Client: The target is a heterokaryon incompatibility domain-containing protein from Sordariomycetes.
Target sequence: MRLLNIESGTLEEFADETLVSYAILSHRWEDDEVLFQDIAQPTAHLKKGWQKVENFCRVAQKEGFRYVWIDTCCIDKSSSAELSEAINSMYRWYQNADTCFAYLNDCSYEAVR
Starting binder sequence: QKKKKRRRLNLGLLSSDGDPLIFSIEVVVVDDDTIEEVVEEALEKVRKELEKAGVYSSEVLAALRAVIRKQLFRFRQ

Backbone model:
């Protein structure tokens, strides 16, 4: 499993996800997401999806996390082997996450009476 | 007596312009429950947390349902 280190902004690999504390984001893909190949690039912050990644990392860091998982950033989708692993493992990764976040695209909360 | 397992789910809600909401629920799972039964029980507790925070909507609930289903999927397998 590959996780994003919030402090360094780099991706790190973990053979056993049960030994690391992380938060996971569930989100709908939109245009111009921050992808795996973007993480190491100095232009990552110019992507439309950057604000979502930064916001999630900020919130997770306040909750005490050092590592986060986001499918757009953490899976190299150009690799068929990694994509297959992610498909087969995704439920395990959600189950093992310490906190699971849902991201609302283009949505304002409405108060319920 | 049927076995009961208690699971604490730590959940978060994020948006581009809203404050984050972070909360926990406890789910009691009985051996014979289907995944849909467990998910619906969890969602009732989620609905209460969302109403308390003033952010309940069908869209918010649907987003959290998807997350909860993924977290609980392996419970039956």
């Amino acid at each position: 499993m590959r996780l994003l280190n919030i402090e360094s902004g780099t991706l790190e690999e973990f053979a056993d996800e049960t030994l690391v504390s992380y938060a996971i984001l569930s989100h709908r893909w939109e245009d111009d997401e921050v992808l795996f190949q973007d993480i190491a690039q100095p232009t990552a912050h110019l992507k439309k999806g950057w604000q979502k990644v930064e916001n999630f990392c900020r919130v997770a860091q306040k909750e005490g996390f050092r590592y986060v998982w986001i499918d757009t950033c953490c899976i190299d989708k150009s690799s068929s082997a990694e994509l297959s692993e992610a498909i087969n493992s995704m439920y395990r990764w959600y189950q093992n996450a310490d906190t699971c976040f849902a991201y609302l695209n283009d949505c304002s909360y409405e108060a319920v009476r | 007596q049927k076995k009961k397992k208690r699971r604490r789910l730590n959940l978060g809600l994020l948006s581009s312009d809203g404050d984050p909401l972070i909360f926990s629920i406890e789910v009691v799972v009985v051996d014979d429950d289907t995944i849909e039964e467990v998910v619906e029980e969890a969602l009732e507790k989620v609905r209460k947390e969302l109403e308390k925070a003033g952010v309940y909507s069908s869209e918010v609930l649907a987003a959290l349902r998807a997350v909860i289903r993924k977290q609980l999927f392996r419970f039956r397998q």
Every structure and every verdict on binding here is a computed prediction, not a measurement. The first mutant is L13K+Y56Q+S57N, with L13 on the binder's first strand and the other two in the loop before its second helix. How does it fare?

Consultant: It ranks far worse than the starting design, which stays the best. In the start, the binder's L13 lies against the target's L104 and Y109, Y56 rests on the target's V112, and S57 has no steady contact. With the edits, the model no longer settles on a trustworthy placement, so there are no new contacts to read. Lysine's charge probably suits the nonpolar L104 poorly, but three edits came together and the blame can't be divided.

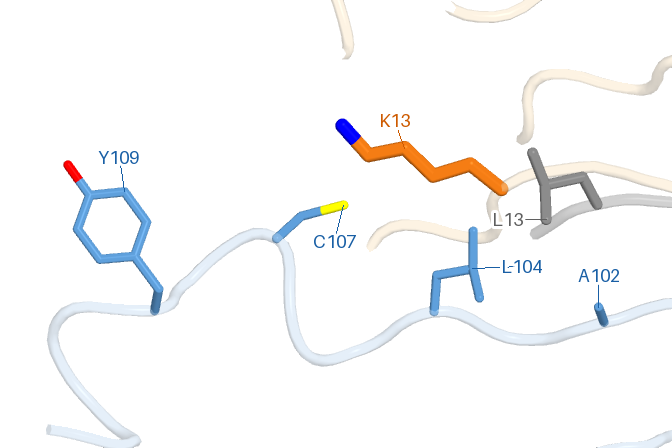
The edit L13K near the target's A102, L104, C107 and Y109, with the old side chain gray, the new one orange and the target residues blue. Only one of the repeated predictions is pictured each time, with dashes for its possible hydrogen bonds; the text follows the consensus of the predictions, so the two can differ.

Client: Next is S15L+P20G+V67N: one edit on strand 1, one on strand 2, one on helix 2.

Consultant: The modelled interface deteriorates, and the start is kept. S15 had a backbone hydrogen bond to the target's N55; L15 instead packs against L104, S108 and Y109. P20 covered the target's V59, which G20 hardly reaches. V67 sat against C100 and A102, whereas N67 hydrogen-bonds to S26 and to the backbone of F101. Nearby, the binder's L13 loses L104 and L14 loses F101. A likely reason is that the new polar bonds don't repay the nonpolar contact given up.

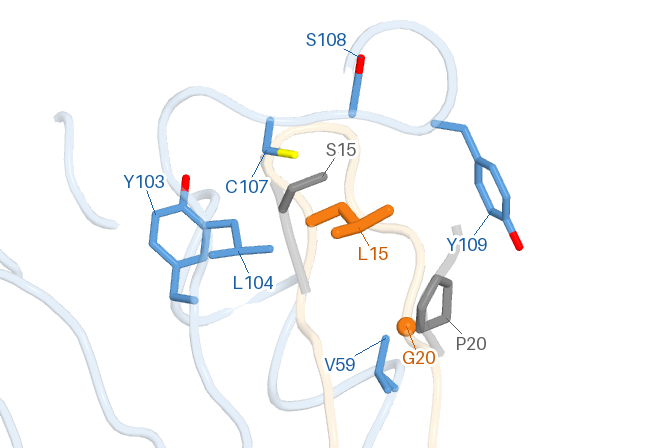
The edits S15L and P20G beside the target's V59, Y103, L104, C107, S108 and Y109.

Client: What about E59D+L64V+F73Y? The first two are on helix 2, and F73 is in the tail that follows it.

Consultant: This mutant ranks worse, so the start still leads. D59 keeps E59's contact with the target's C107. L64 only grazed A102, and the shorter V64 has no steady contact. F73 packed on the target's Y91; Y73 gives that up for a backbone hydrogen bond to Q95. Two unedited residues lose ground as well: V60 leaves Y109 and K70 leaves Y91. The loss of nonpolar contact may explain the result, though no single edit can be blamed.

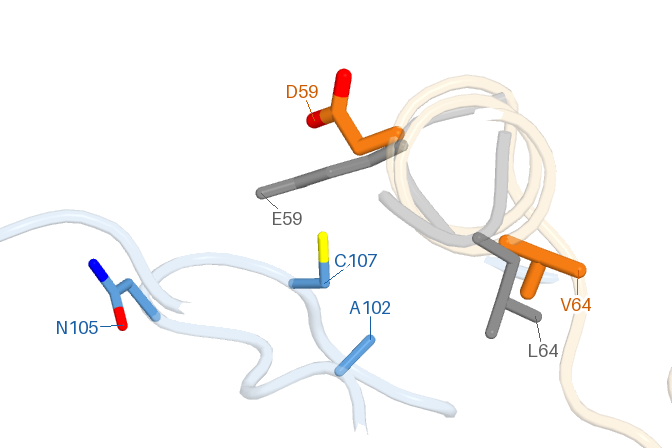
The edits E59D and L64V near the target's A102, N105 and C107.

Client: Then D19E+K70M+Q71M, with D19 on strand 2 and the other two side by side on helix 2.

Consultant: The modelled interface improves, and this mutant becomes the best design so far. K70 packed on the target's Y91 and Y94; M70 keeps both and adds M90. M71 holds the same contact with C100 that Q71 had, and E19 touches Y109 as lightly as D19 did. Methionine, uncharged and flexible, probably suits this largely nonpolar and aromatic patch better than lysine. Still, the three edits share the gain.

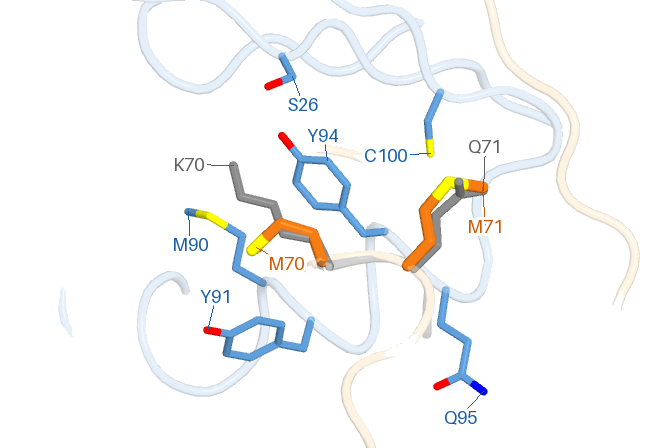
The edits K70M and Q71M against the target's S26, M90, Y91, Y94, Q95 and C100.

Client: On that new best, try L14Y+E59I+F73M. L14 is in the middle of strand 1.

Consultant: It ranks worse and isn't carried forward, even though the tyrosine finds more to touch. L14 packed on the target's N55, F56, V59 and Y103. Y14 drops V59 but adds L25, F101 and A102, plus a side-chain hydrogen bond to the backbone of K52. I59 brushes C107, and M73 stays on Y91 as F73 did. Meanwhile, the binder's S15 and S16 lose their backbone hydrogen bonds to N55 and Y103. Tyrosine's bulk may cost its neighbors more than it earns.

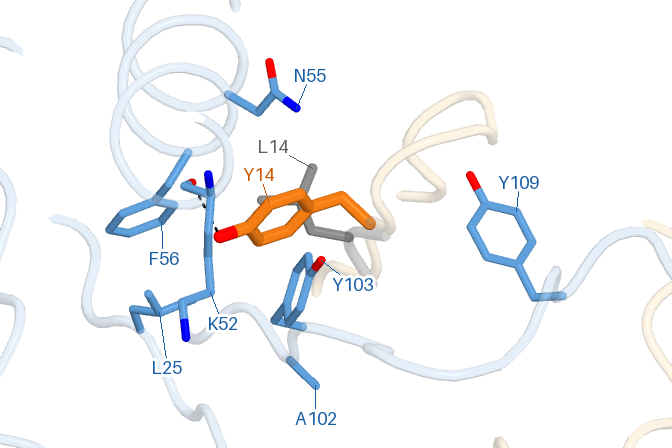
The edit L14Y among the target's L25, K52, N55, F56, A102, Y103 and Y109.

Client: And L11V+G54P+E59D, spread over strand 1, the loop before helix 2, and helix 2 itself?

Consultant: The mutant ranks far worse, leaving the best design unchanged. The contacts don't explain so large a drop. V11 grazes the target's T99 and C100 just as L11 did, P54 loses only a faint touch on V112, and residue 59 has no steady contact before or after.

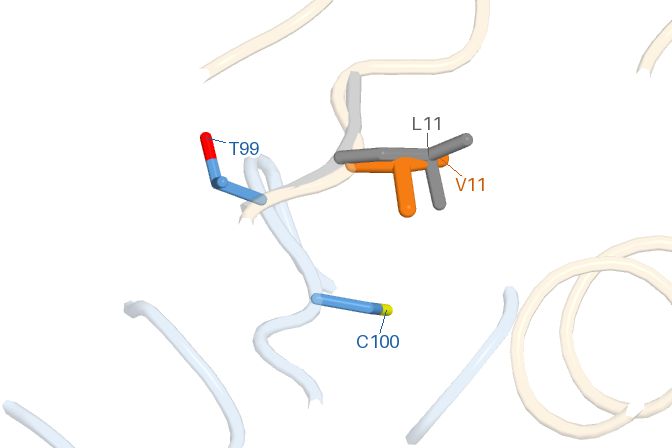
The edit L11V beside the target's T99 and C100.

Client: L50N+V67E+M70F puts one edit on helix 1 and two on helix 2. What happens?

Consultant: It ranks about the same, so the best design so far stands, but the binder shifts on the target. N50 gains a side-chain hydrogen bond to the backbone of A111, where L50 had nothing steady. V67's packing on C100 and A102 gives way to E67's salt bridge with the target's R28 and contact with L104, although E67 also sits near the like-charged D106. F70 packs on R28 and leaves M90, Y91 and Y94. The new salt bridge may offset some lost packing, but the shift prevents a clean comparison.

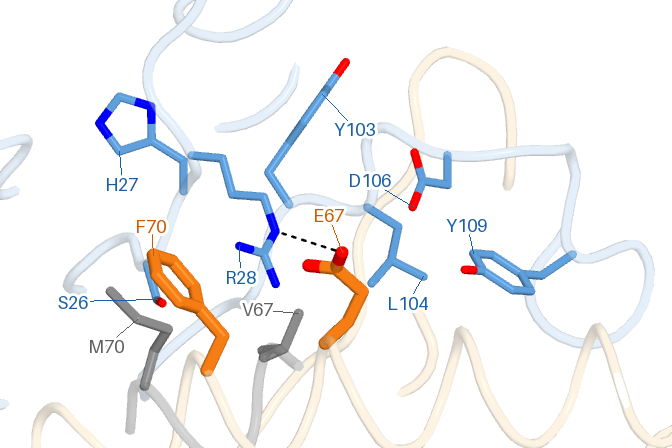
The edits V67E and M70F in the shifted pose, with the target's S26, H27, R28, Y103, L104, D106 and Y109.

Client: S15N+S16K+V60A edits the end of strand 1, the loop after it, and helix 2.

Consultant: This one ranks better and becomes the best design so far. S15 and S16 each gave a backbone hydrogen bond, to the target's N55 and Y103. Those go; N15 packs on Y109 and K16 on N105. A60 keeps V60's contact with L104 but not the one with Y109. Elsewhere, L64 now packs on A102 and F73 gains a backbone hydrogen bond to Q95, while L14 leaves V59. Longer polar side chains at 15 and 16 may reach this edge of the target better than serine can, though the edits weren't separated.

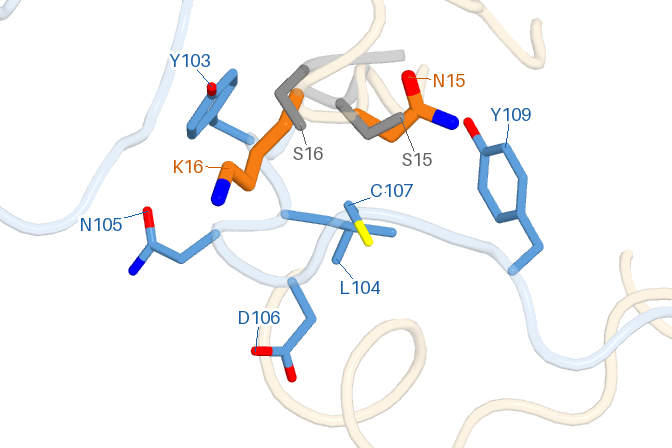
The edits S15N and S16K near the target's Y103, L104, N105, D106, C107 and Y109.

Client: On this background, what does L14Y+G18A+L64A do? G18 starts strand 2.

Consultant: The ranking is worse, and the mutant is dropped. Y14 again gathers contacts, adding the target's L25, F101 and A102 and a side-chain hydrogen bond to the backbone of K52. A18 packs on N55, which G18 barely reached. But A64 loses L64's hold on A102, and three unedited residues slip: L13 leaves Y109, K16 leaves N105 and M70 leaves M90. Alanine is probably too short to replace leucine at 64, though that is only one of three changes.

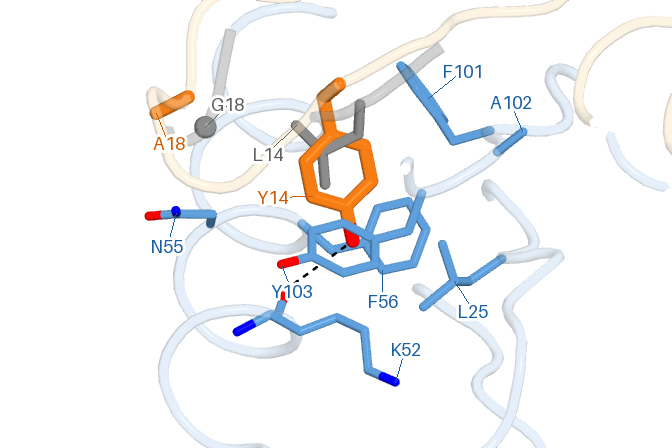
The edits L14Y and G18A around the target's L25, K52, N55, F56, F101, A102 and Y103.

Client: Now G12Y+K16L+G54L, which puts a larger side chain on strand 1 and two leucines in loops.

Consultant: The modelled interface deteriorates, the pose moves, and the best design holds its place. Y12 keeps G12's backbone pairing with the target's C100 and A102, hydrogen-bonds to E63, and packs on E63, T99 and F101. L16 trades K16's contact with N105 for C107 and Y109. L54 packs on C107, S108 and Y109, where G54 barely touched R113. In return, both L13 and N15 lose their packing on Y109. The added bulk may be what displaces the binder, at the expense of contacts already in place.

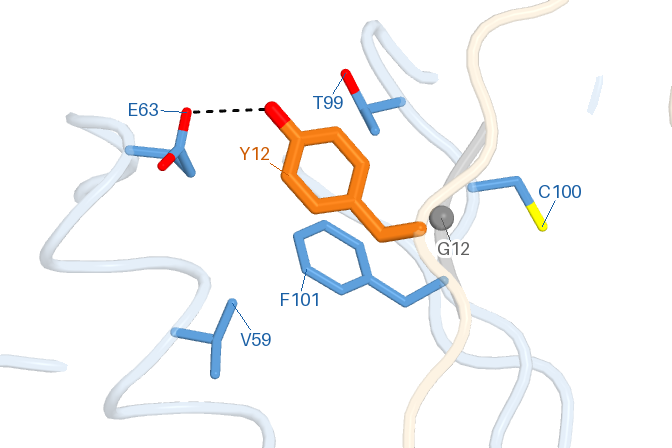
The edit G12Y against the target's V59, E63, T99, C100 and F101.

Client: E59K+A60G+L64E places all three edits on helix 2. How does that rank?

Consultant: Far worse, so nothing is carried forward. E59 sat near the target's D106, a like charge, and K59 packs on that same aspartate. Yet G60 loses A60's contact with L104, and E64 loses L64's contact with A102. The lost nonpolar contacts probably outweigh any relief in charge, but the mutant can't show which edit matters most.

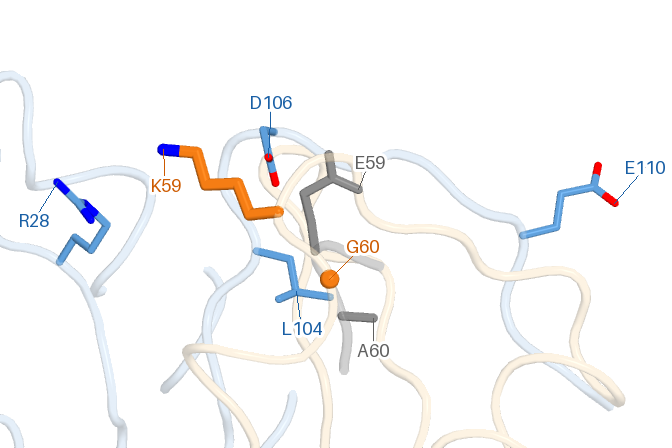
The edits E59K and A60G near the target's R28, L104, D106 and E110.

Client: Then R7Q+P20M+V67Y, with edits on strand 1, strand 2 and helix 2.

Consultant: It ranks far worse, and the best design so far is untouched. R7's side chain hydrogen-bonds to the backbone of the target's Q95; Q7 has no steady contact. M20 still covers V59, as P20 did. Y67 hydrogen-bonds to the backbone of S26 and packs on S26, Y94 and C100, but loses V67's contact with A102. M70 also leaves M90, and F73 loses its backbone hydrogen bond to Q95. Glutamine is shorter than arginine and uncharged, which may explain the lost bond, if not the whole drop.

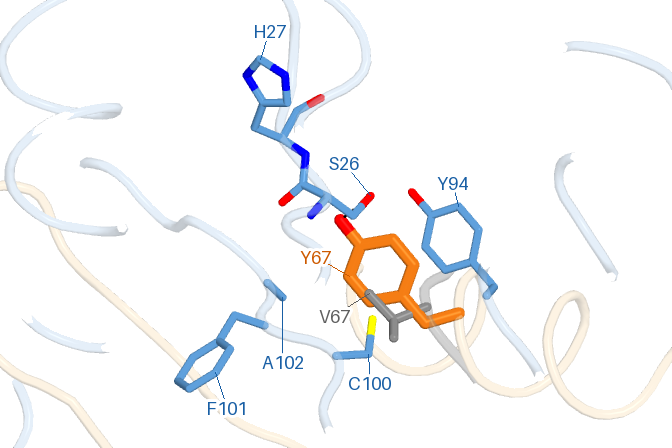
The edit V67Y among the target's S26, H27, Y94, C100, F101 and A102.

Client: A60P+M71I+L72V stays within helix 2. Does it change anything?

Consultant: Very little: it ranks level with the best design so far, which is kept. P60 holds A60's contact with the target's L104, and I71 holds M71's contacts with Y94 and C100. V72 loses only a faint touch on Q95. F73's backbone hydrogen bond to Q95 goes, while E59 picks up L104 and R74 picks up Y91. The similar nonpolar character at 60 and 71 probably accounts for the small effect.

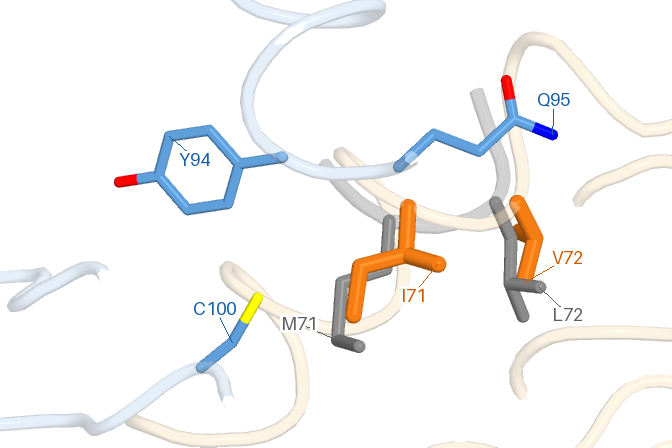
The edits M71I and L72V beside the target's Y94, Q95 and C100.

Client: Back to strand 1 with L13V+L14Q+S57N, the last of these in the loop before helix 2.

Consultant: The mutant ranks worse and is set aside. V13 keeps L13's contact with the target's L104 but loses Y109. Q14 keeps the backbone pairing with A102 and L104, and its side chain hydrogen-bonds to the backbone of N55; it gains V59 but gives up F56. N57 only skims S108 and Y109. N15 leaves Y109 too. A shorter side chain at 13 and a polar one at 14 probably both weaken the nonpolar fit.

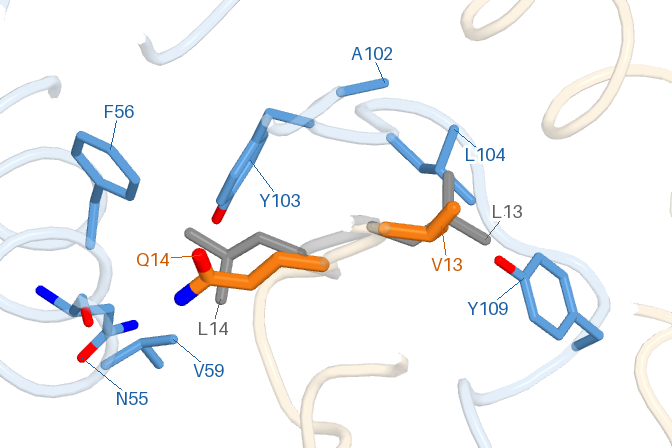
The edits L14Q and L13V near the target's N55, F56, V59, A102, Y103, L104 and Y109.

Client: And L13Q+L14F+S57K, at the same three positions?

Consultant: This ranks far worse, so the best design remains. Q13 keeps the target's L104 but loses Y109. F14 keeps all of L14's contacts and adds L25 and F101, while K57 merely skims S108. Polar glutamine is probably a poor stand-in for leucine at 13, although the edits at 14 and 57 could contribute. Extra contacts at 14 evidently don't rescue the mutant.

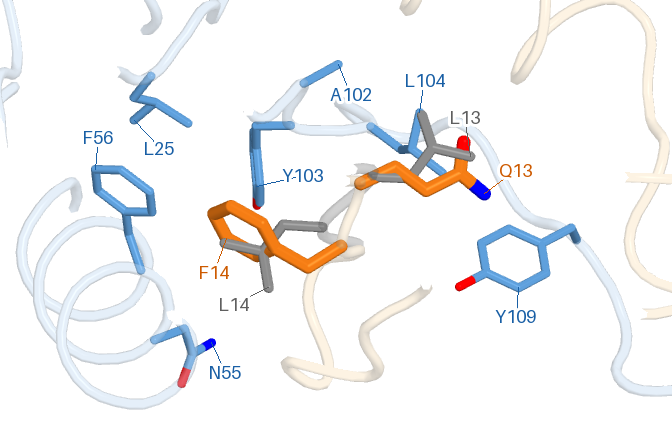
The edits L14F and L13Q around the target's L25, N55, F56, A102, Y103, L104 and Y109.

Client: What about Y56Q+E59D+F73W, at the start of helix 2 and just beyond its end?

Consultant: No real change in rank, and the best design so far is kept. Q56 lightly touches the target's S108 and E110, where Y56 had no steady contact. D59 stays near the like-charged D106, as E59 did. W73 still packs on Y91 but loses F73's backbone hydrogen bond to Q95. Keeping an aromatic ring against Y91 may be why so little is lost.

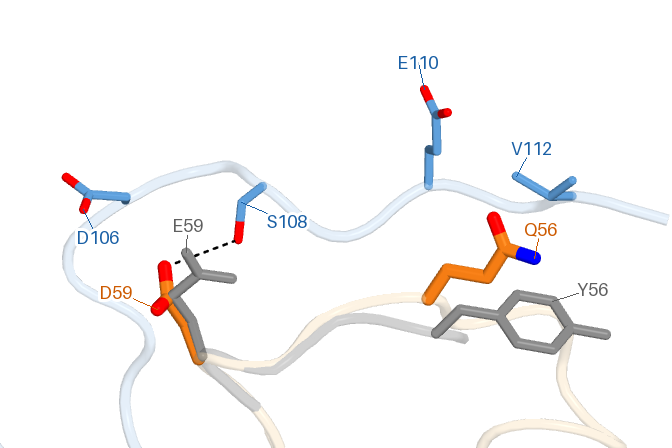
The edits E59D and Y56Q near the target's D106, S108, E110 and V112.

Client: L14F+D17E+M71L, then, on strand 1, the loop after it, and helix 2.

Consultant: It ranks worse and isn't adopted. F14 again adds the target's L25 and F101 to L14's contacts. E17 loses D17's faint touches on N55 and C107, and L71 keeps Y94 but not C100. Around them, L64 and V67 both leave A102, and M70 leaves M90 while gaining a backbone hydrogen bond to Q95. The larger ring at 14 may disturb packing elsewhere, but L71 could equally be involved.

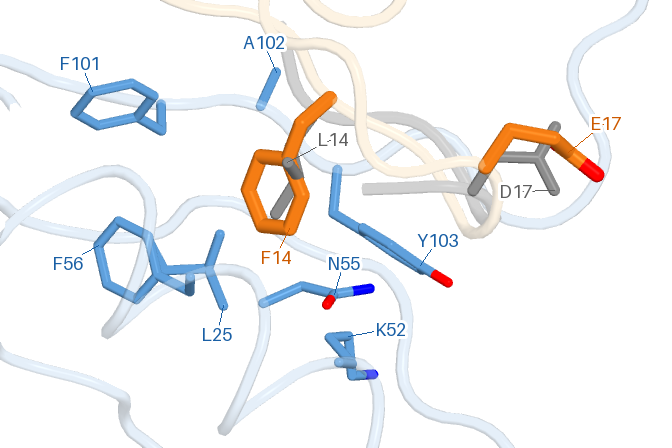
The edits L14F and D17E with the target's L25, K52, N55, F56, F101, A102 and Y103.

Client: And D17G+P20A+V55K, with all three edits on strand 2 or in loops?

Consultant: It ranks about the same, so the best design so far isn't replaced. A20 still covers the target's V59, and K55 still packs on Y109, as V55 did. G17 keeps a faint touch on N55 but not on C107. L14 and N15 lose their packing on N55 and Y109, E19 loses a backbone hydrogen bond to Y109, and L13 gains A102. Preserved contacts at 20 and 55 may balance those losses.

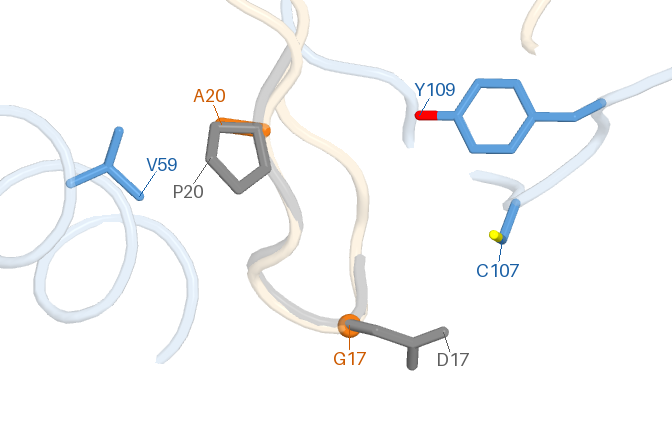
The edits P20A and D17G near the target's V59, C107 and Y109.

Client: Which design comes out on top, and what does this target want from a binder?

Consultant: The overall best is the S15N+S16K+V60A mutant, which also carries D19E+K70M+Q71M. It ranks better than the start, with a confidently predicted interface.
Final binder sequence: QKKKKRRRLNLGLLNKDGEPLIFSIEVVVVDDDTIEEVVEEALEKVRKELEKAGVYSSEALAALRAVIRMMLFRFRQ

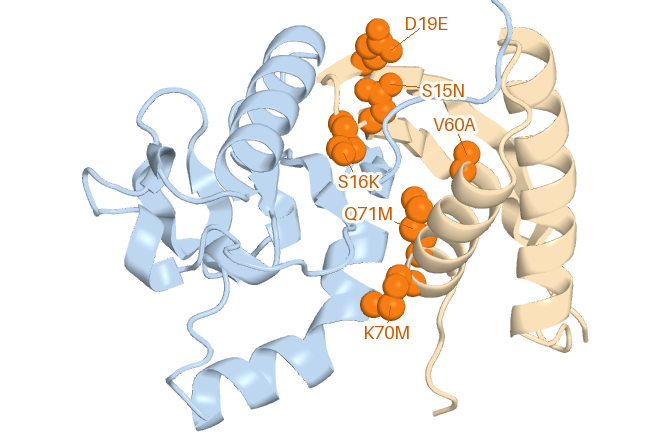
The whole final complex, with the target pale blue, the binder pale orange and the side chains that differ from the start as orange spheres.

The predictions favor a binder whose first strand pairs with the target's C100, A102 and L104 through its backbone. Leucine is the safest choice at 13 and 14: every mutant that replaces either ranks worse, even when a ring at 14 touches more of the target. Those edits always came with others, so the lesson is strong but not isolated.

On helix 2, positions 64, 67, 70 and 71 call for mainly nonpolar side chains against A102, C100 and the M90, Y91 and Y94 patch. Leucine at 64 outranks valine, alanine and glutamate in the mutants tried. Position 67 is less clear, since glutamate ranks level in a shifted pose. Methionine serves well at 70 and 71, and isoleucine seems tolerated at 71. At 60, something small such as alanine suffices; glycine appears only in a far worse mutant.

Near the target's N105 and Y109, polar N15 and K16 are favored over the leucines tried. An aromatic residue at 73 suits Y91, though tyrosine lost that contact. R7 is worth keeping for its bond to Q95, and P20 for covering V59, where alanine also seems acceptable.

What to avoid is charge or polarity at 13, bulk at 12 or 14 that comes at the neighbors' expense, and counting contacts as proof of a better design.